The target was a winged helix-turn-helix domain-containing protein from Vibrio, possibly a single domain of the full protein. Its site took in the end of a helix, the loop that followed it and neighbouring strands. Every structure and binding outcome described here came from a prediction, and none was measured in an experiment.

Target sequence: MLEKNISFIVDEWQFMPNEGQIQFADSCITIDNRLTKLLEFLCLNPGLTHTRDELIEEVWSGSVLTDQVVTQAVFELRKVLKTHSKRTSSYIVTVPKRGYRFDGEVRVEKVELQKPDFLKPALQNPASQKPGQLDVNERQSPPES

Starting antibody Fv: VH: DVQLQESGPSLVKPSQTLSLTCSVTGDSFFYLGWSWIRKFPGNRLEYMGYVRLLGITSYNPSLKSRISITRDTSKNQYYLDLNSVTTEDTATYYCANFLGKYWGQGTLVTVSA VL: DIVLTQSPATLSVTPGNSVSLSCRASQSVSDALHWYQQKSHESPRLLIKFVTTLASGIPSRFSGSGSGTDFTLSINSVETEDFGMYFCQQVLRPPFTFGGGTKLEIK

The predicted pose of the binder on its target:
Amino acid sequence: MLEKNISFIVDEWQFMPNEGQIQFADSCITIDNRLTKLLEFLCLNPGLTHTRDELIEEVWSGSVLTDQVVTQAVFELRKVLKTHSKRTSSYIVTVPKRGYRFDGEVRVEKVELQKPDFLKPALQNPASQKPGQLDVNERQSPPES
Amino acid sequence: DVQLQESGPSLVKPSQTLSLTCSVTGDSFFYLGWSWIRKFPGNRLEYMGYVRLLGITSYNPSLKSRISITRDTSKNQYYLDLNSVTTEDTATYYCANFLGKYWGQGTLVTVSA
Amino acid sequence: DIVLTQSPATLSVTPGNSVSLSCRASQSVSDALHWYQQKSHESPRLLIKFVTTLASGIPSRFSGSGSGTDFTLSINSVETEDFGMYFCQQVLRPPFTFGGGTKLEIK
């Protein structure tokens, strides 16, 4: 499983995926793993439009069999964000006939990622890995002088 | 606040590889996704591609056989390699965050013999 | 690739007047369209994201409208600092192509 310690800052709130927690101005909300995986994926890809099929594959490794499960997860996450955040417009936007997009301004708090050694190629989304889809163009730079 | 700065050669010979570095600094910075964009003489902008935090890339099909975008997260640096350049690759090269809020100042690269 | 066609190529305006700049997409991009300003010797500056949302720090005299294939950037009461190039960009599908630009210049 991917071991990373990324914390997301969105407007006034902070999402800590490893704890499954969202810290708002006046509340701290724990969300289940299903919603945690979805919110993490959306926060990693702000402004990108994702089809329901892409969410099923990328977030839950294809283990979710129907679009209704995606719709329900989106509905629940919207409710949490609407109830507890100060923003009046939705963070998760439905793009008609295309899917969903996250419209929050997201910053990543620099936490030290557990650096993959060359024998751990699975530093991926917590939701799934896609062998062959993990052709990472990571380049080890020589030390600077 | 986030600062982006491109660095690399200003002159490259035809058939060589153009290699540029984007260095990202600030009090809080984004791992989310970084793009390379170039501006040709005549003010035409071309989206070259991006790399996301976990290394997934997308390249403009017009460049796909020549382009590589990589990253070193420990240095917070992002790299562009463009192989087999010609004079038509002469342009100002920018790095930018994925959504276009932050841009480097740009670096002019001239390809000539 | 989704082609964005901007018109006019050049627009001359006296400061204080209002202008509209056009961007047309070769296929629908829904609301996934951004507008940028680029002044001489500067980097592009995000003005408007997703058709209508002003970026942080952008004056309210800038506004955007449209959907699908036809988009407009409007500048109410142009100021001297507004002269320069304006670009649209679609952000629906990679590659995230740009329009050819409109040069806004003093009349």
């Amino acid at each position: 499983m991917l071991e990373k310690n990324i914390s997301f800052i969105v407007d006034e709130w902070q999402f800590m995926p490893n704890e499954g927690q969202i810290q708002f101005a006046d509340s701290c909300i724990t969300i289940d793993n299903r919603l945690t995986k979805l919110l993490e994926f959306l926060c990693l890809n702000p402004g990108l439009t994702h089809t329901r099929d892409e969410l099923i594959e990328e977030v839950w490794s294809g283990s979710v069999l129907t679009d209704q499960v995606v719709t329900q997860a989106v509905f629940e996450l919207r409710k949490v964000l609407k109830t507890h955040s100060k923003r009046t417009s939705s963070y998760i936007v439905t793009v008609p006939k295309r899917g969903y997009r996250f419209d929050g301004e997201v910053r990543v708090e620099k936490v030290e990622l557990q650096k993959p050694d060359f024998l751990k190629p699975a530093l991926q989304n917590p939701a799934s890995q896609k062998p062959g889809q993990l052709d990472v163009n990571e380049r080890q730079s020589p030390p600077e002088s | 606040d986030v600062q982006l700065q491109e660095s690399g050669p200003s002159l490259v010979k035809p058939s060589q590889t153009l290699s540029l570095t984007c260095s990202v600094t600030g009090d809080s910075f984004f791992y989310l996704g970084w793009s390379w964009i170039r501006k040709f003489p005549g003010n035409r902008l071309e989206y070259m591609g991006y790399v996301r935090l976990l290394g997934i890339t997308s390249y403009n099909p017009s460049l796909k056989s020549r382009i590589s975008i990589t990253r070193d997260t420990s240095k917070n640096q992002y790299y562009l390699d463009l192989n087999s350049v010609t004079t038509e690759d002469t342009a100002t090269y920018y790095c930018a965050n994925f959504l276009g809020k932050y841009w480097g100042q740009g670096t002019l690269v001239t390809v000539s013999a | 690739d989704i082609v964005l066609t901007q018109s006019p190529a050049t627009l001359s305006v006296t400061p204080g007047n209002s202008v509209s700049l056009s961007c047309r997409a070769s296929q629908s991009v829904s609301d996934a369209l951004h507008w940028y300003q680029q002044k001489s010797h500067e980097s592009p500056r995000l003005l408007i994201k997703f058709v209508t949302t002003l970026a942080s720090g952008i004056p309210s005299r800038f506004s955007g409208s449209g959907s699908g294939t036809d988009f407009t950037l409007s500048i109410n009461s142009v100021e001297t600092e507004d002269f320069g190039m304006y670009f649209c960009q679609q952000v629906l599908r990679p590659p995230f192509t740009f329009g050819g630009g409109t040069k806004l210049e003093i009349k």

Residues are numbered sequentially along each chain, without an antibody numbering scheme. At the start, heavy-chain L32 lay against target L44, P46, V106 and V108, and heavy-chain R52 hydrogen-bonded to target N45. Hydrophobic side chains from both antibody chains covered target G47 and L48. Light-chain D31 formed a salt bridge with target R101, while heavy-chain K101 and light-chain K49 paired with target E105. Each variant was built on the best design so far, the incumbent, and compared with it.

The first swap, light-chain A32E in CDR-L1, replaced an alanine that had no lasting contact with the target. Predicted affinity fell, and the starting design stayed. The variant could not be placed reliably on the target, so contacts offered no explanation, though a larger, charged side chain may have been hard to accommodate there.

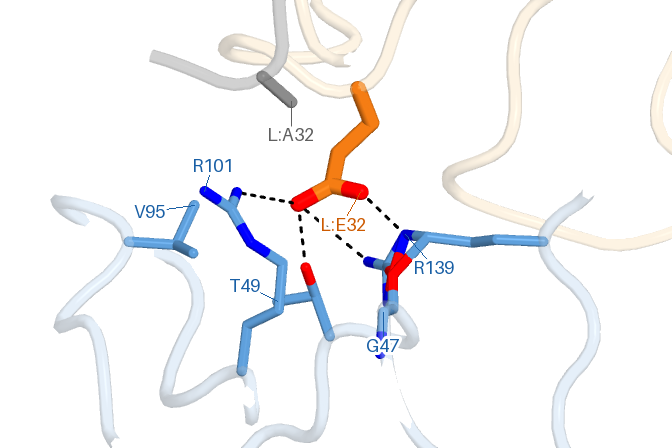
Light-chain A32E is shown with the old side chain in gray, the new one in orange and target residues, including G47, V95 and R101, in blue. Each close-up shows one of several predicted models, with close polar atoms joined by dashes; the discussion ignores those that don't recur across predictions.

Heavy-chain F30T in CDR-H1 came together with light-chain S30Y in CDR-L1. The phenylalanine had only grazed target R107 and V108, as the serine had target V95 and R98. Computed binding went up sharply, and this variant became the incumbent. In a shifted pose, heavy-chain T30 rested on target V108 and shared a backbone-to-backbone hydrogen bond with it, while light-chain Y30 lay across target V95, K97 and R98. Heavy-chain L99 lost target G47, and light-chain L92 lost target R98. The smaller threonine may have let its loop approach the target strand, and the tyrosine offered more surface than serine, but neither swap could be credited alone.

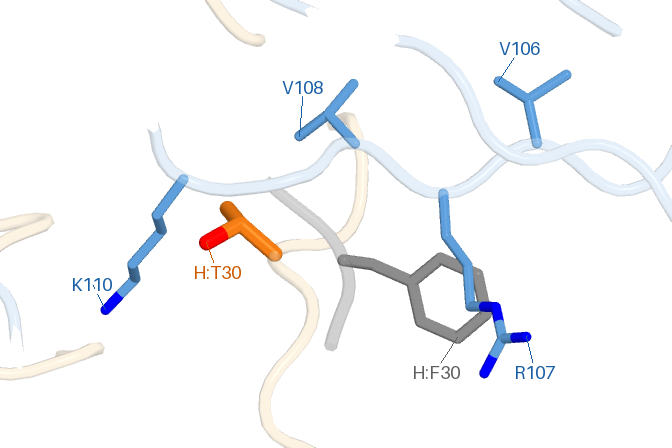
Heavy-chain F30T is shown beside target V106, R107, V108 and K110.

Heavy-chain F29Y added a hydroxyl to a CDR-H1 ring that touched target I9, R107 and E109. Predicted affinity hardly moved, and the swap was not kept. The pose shifted, with tyrosine holding target R107 and E109 but leaving I9, which suggested that the I9 contact was dispensable.

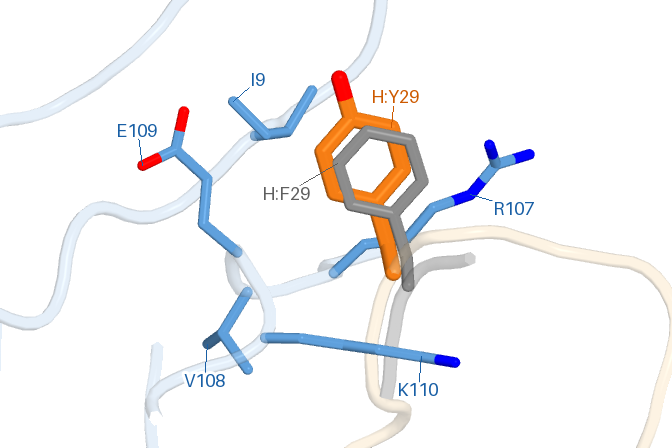
Heavy-chain F29Y is shown near target I9, R107 and E109, with the old binder laid onto the new pose.

In CDR-L1, light-chain D31S replaced the aspartate that sat against target V95 and paired with target R101. The calculation strongly disfavored it, so aspartate remained. No dependable pose emerged. Neutral serine cannot form a salt bridge, and the loss of that charge pair was the likely cause.

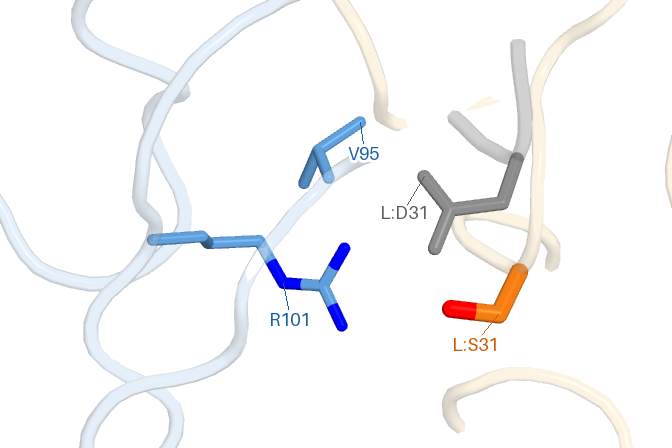
Light-chain D31S is shown with target V95 and R101.

Light-chain F50R changed the CDR-L2 ring that lay on target G47 and R101. Predicted affinity was far lower, and the incumbent stood. Here too the binder's placement was uncertain. The swap probably both removed a flat packing surface and brought a positive charge close to target R101.

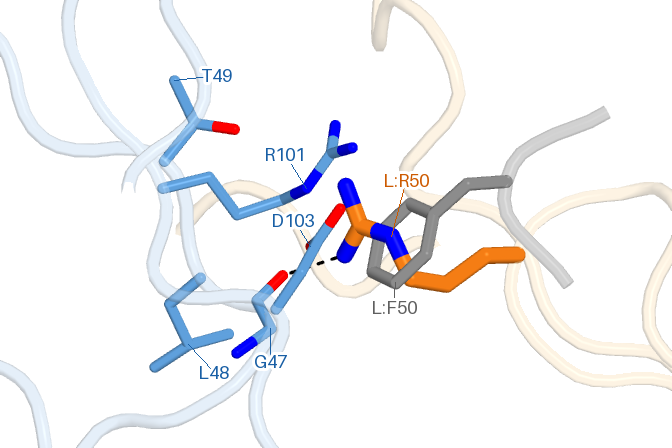
Light-chain F50R is shown among target G47, L48, R101 and D103.

Light-chain Y30N put a short amide in place of the tyrosine spanning target V95, K97 and R98. The modelled interface deteriorated badly, and tyrosine was retained. Asparagine reached only target V95. As the pose moved, heavy-chain T30 stopped packing against target V108, light-chain F50 left target G47, and light-chain R93 came near the likewise positive target R98. The damage may have come as much from this wider rearrangement as from the missing ring.

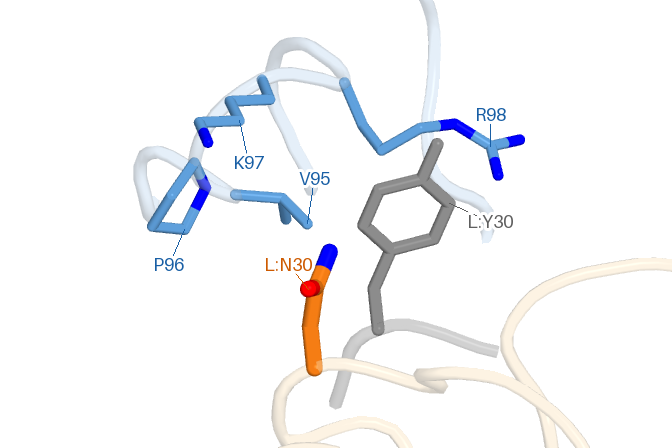
Light-chain Y30N is shown against target V95, P96, K97 and R98.

Heavy-chain L32P altered the CDR-H1 leucine nestled among target L44, P46, V106 and V108. Predicted affinity rose, and proline was carried forward. In the adjusted pose it touched target P46, V106 and V108, while light-chain Y30 let go of target K97. Added contact therefore did not explain the gain. Proline is compact and nonpolar and restricts the backbone, so it may have held the loop in a shape suited to this hydrophobic patch.

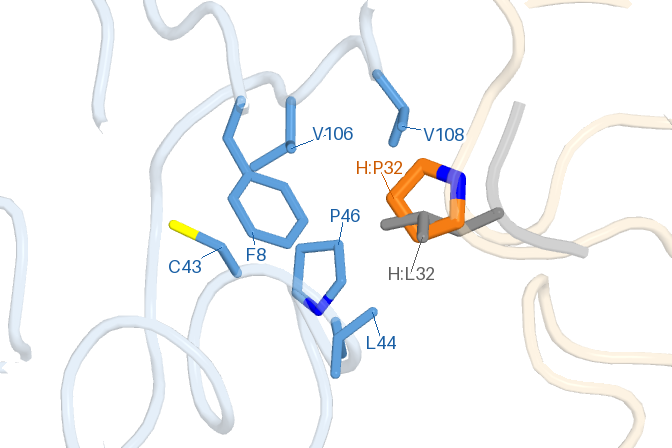
Heavy-chain L32P is shown with target L44, P46, V106 and V108.

Light-chain F50Y gave a hydroxyl to the ring over target G47 and R101. Computed binding stayed about level, and phenylalanine remained. Tyrosine preserved the packing and hydrogen-bonded to the backbone of target G47, and a shift in pose returned light-chain Y30 to target K97. A new hydrogen bond often only repays the cost of displacing water, which may have been the case here.

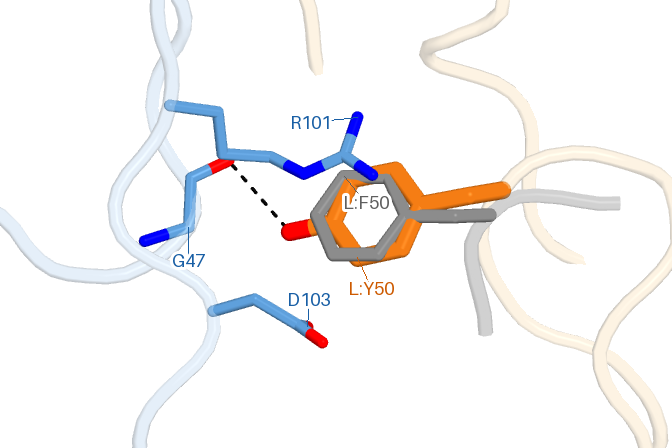
Light-chain F50Y is shown near target G47, R101 and D103.

In CDR-H2, heavy-chain L54I exchanged a leucine that touched target L44 for its isomer. The calculation disfavored the swap, and it was dropped. Isoleucine still met target L44, although the pose changed. The contacts did not account for the loss, but branching closer to the backbone might have suited the loop less well.

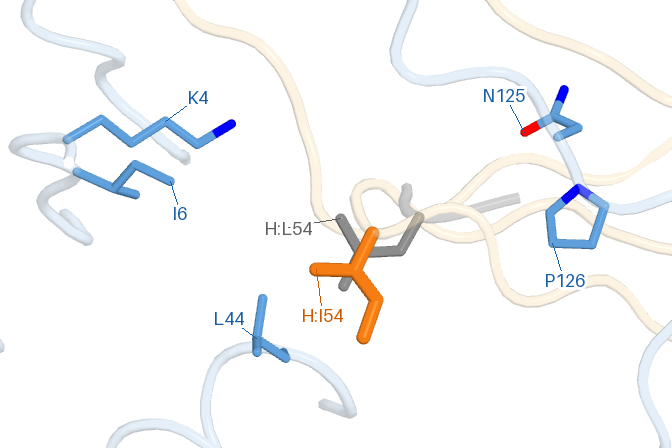
Heavy-chain L54I is shown with target K4, I6 and L44.

Light-chain Y30L replaced the tyrosine, which by then lay on target V95 and R98. Computed binding went down, leaving the incumbent in place. Leucine touched the same residues, and the altered pose brought heavy-chain L99 onto target P46. Reaching the same partners evidently did not ensure the same fit, and a flat ring may have matched the arginine better than a branched hydrocarbon did.

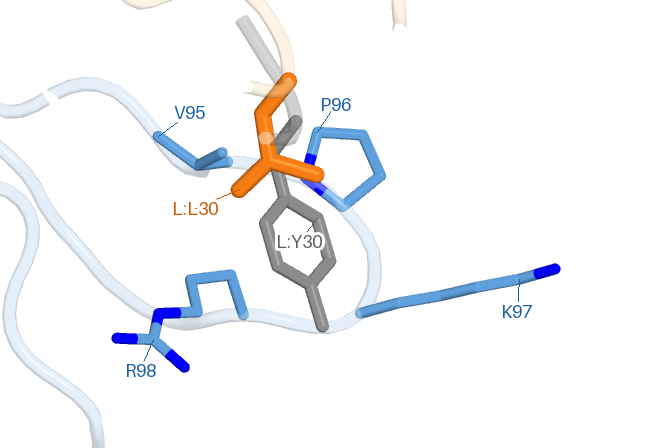
Light-chain Y30L is shown beside the target stretch from V95 to R98.

Heavy-chain L54D placed a negative charge where leucine had leaned on target L44. The modelled interface improved, making this the new incumbent. Aspartate itself only brushed target L2 and L44, but the binder settled differently: heavy-chain R52 gained packing against target L44, heavy-chain L53 reached target L2, and light-chain L92 regained target R98. The benefit was probably indirect, with a side chain comfortable in water allowing its neighbours to sit closer.

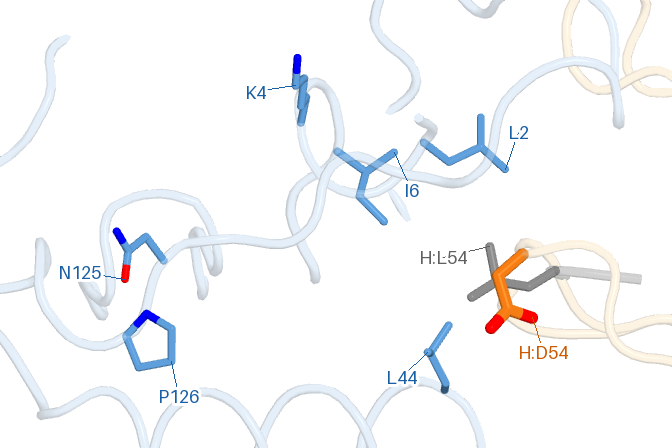
Heavy-chain L54D is shown among target L2, K4, I6 and L44.

One variant combined light-chain Y30T and F50H, changing the tyrosine on target V95 and R98 and the phenylalanine on target G47 and R101. Predicted affinity was essentially unchanged, and neither swap was adopted. Threonine touched only target R98, whereas histidine kept the old ring's partners and hydrogen-bonded to the backbone of target G47. Both swaps could have been neutral, or one could have offset the other. In this combination, at least, light-chain position 30 did not need a ring.

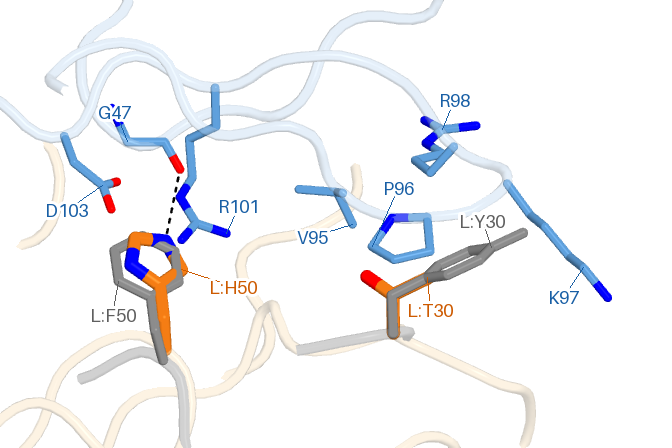
Light-chain Y30T and F50H are shown with target G47, V95, R98 and R101.

Heavy-chain F29W enlarged the ring that met target I9, R107 and E109. The calculation had no clear preference, so phenylalanine stayed. Tryptophan retained only target R107. Since every ring tried at this position touched that arginine, it may have been the contact that mattered most.

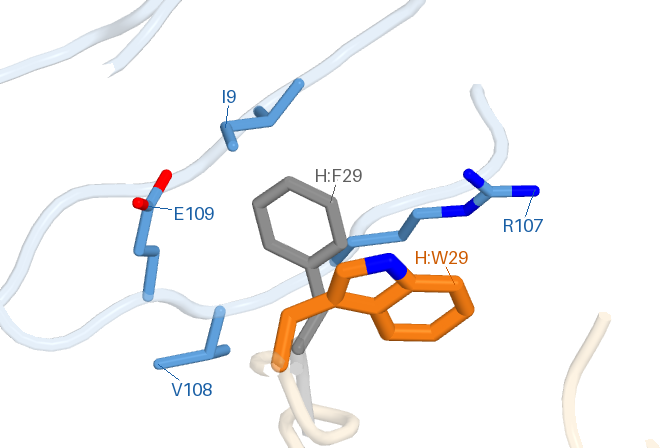
Heavy-chain F29W is shown next to target I9, R107, V108 and E109.

Heavy-chain S28R in CDR-H1 was paired with light-chain F50Y. The serine had no regular partner on the target, and the phenylalanine covered target G47 and R101. Computed binding held steady, and the incumbent was kept. Arginine found no stable contact either, while tyrosine again added its hydrogen bond to the backbone of target G47. Given the earlier result for light-chain F50Y alone, the simplest reading was that neither swap mattered much.

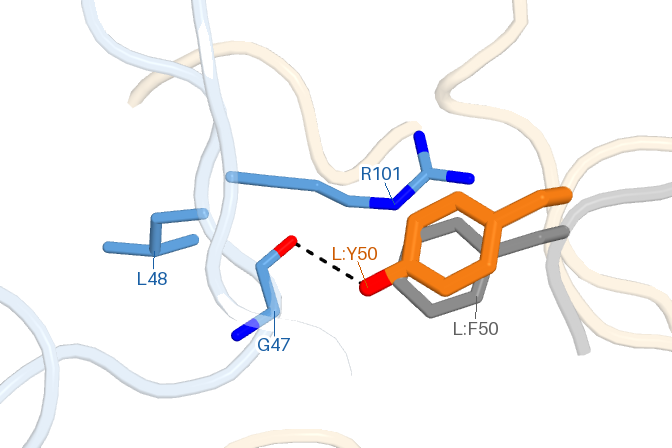
Light-chain F50Y is shown alongside target G47, L48 and R101.

Heavy-chain S28Y put an aromatic ring in place of the same unengaged serine. Predicted affinity remained about the same, and serine was retained. Tyrosine made no persistent contact, although heavy-chain P32 picked up target C43. Heavy-chain position 28 appeared to lie outside the working interface.

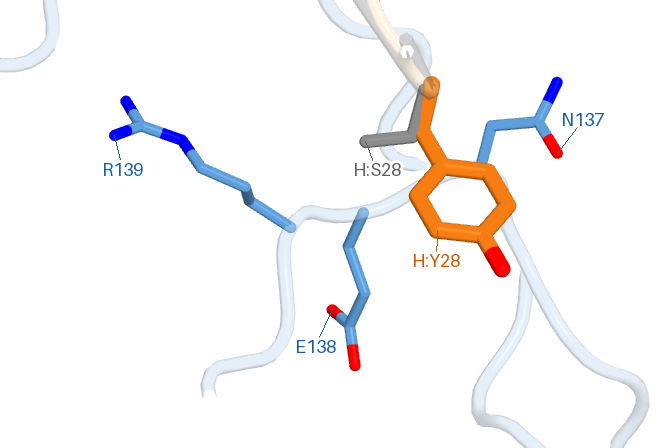
Heavy-chain S28Y is shown with target N137, E138 and R139.

Heavy-chain P32Y replaced the proline, which in the incumbent sat among target L44, P46, V106 and V108. Predicted affinity fell steeply, and proline stayed. Tyrosine left that whole patch and touched target R107 instead, and heavy-chain L53 lost target L2. The ring was probably too bulky for a space that had accepted leucine and proline.

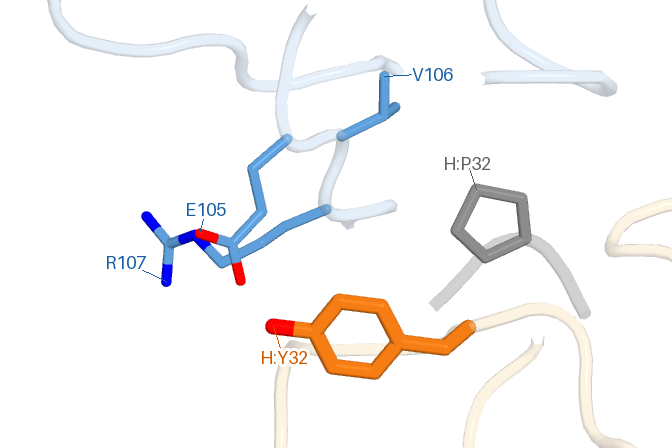
Heavy-chain P32Y is shown near target E105, V106 and R107, with the old binder laid onto the new pose.

The best design carried heavy-chain F30T, L32P and L54D together with light-chain S30Y, and its predicted affinity was far higher than that of the start.

Final sequence: VH: DVQLQESGPSLVKPSQTLSLTCSVTGDSFTYPGWSWIRKFPGNRLEYMGYVRLDGITSYNPSLKSRISITRDTSKNQYYLDLNSVTTEDTATYYCANFLGKYWGQGTLVTVSA VL: DIVLTQSPATLSVTPGNSVSLSCRASQSVYDALHWYQQKSHESPRLLIKFVTTLASGIPSRFSGSGSGTDFTLSINSVETEDFGMYFCQQVLRPPFTFGGGTKLEIK

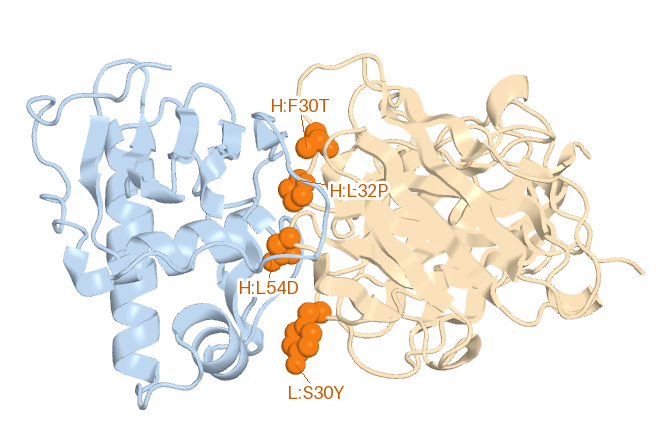
The whole final complex is shown with the target in pale blue, the binder in pale orange and the side chains that differ from the start as orange spheres.

Against this target, the predictions favored a CDR-H1 lying close along the strand around target V108. That meant a compact nonpolar residue at heavy-chain 32, with proline the best of those tried, and a ring at heavy-chain 29 against target R107, where phenylalanine, tyrosine and tryptophan served about equally. Heavy-chain T30 supplied a backbone hydrogen bond, though its benefit was never isolated. In CDR-H2, aspartate was favored over leucine or isoleucine at heavy-chain 54, leaving heavy-chain R52 and L53 to engage the region around target L44. Heavy-chain F98 and L99 and light-chain F96 covered target G47 and L48, and heavy-chain K101 paired with target E105, but these were never varied.

On the light chain, the calculation favored an acid at position 31 and an aromatic ring at position 50, both facing target R101. Tyrosine was preferred to asparagine or leucine at light-chain 30, although threonine was tolerated alongside light-chain H50. The changes to avoid, by these predictions, were removing the charge at light-chain 31, placing arginine at light-chain 50 or glutamate at light-chain 32, and putting a large ring at heavy-chain 32.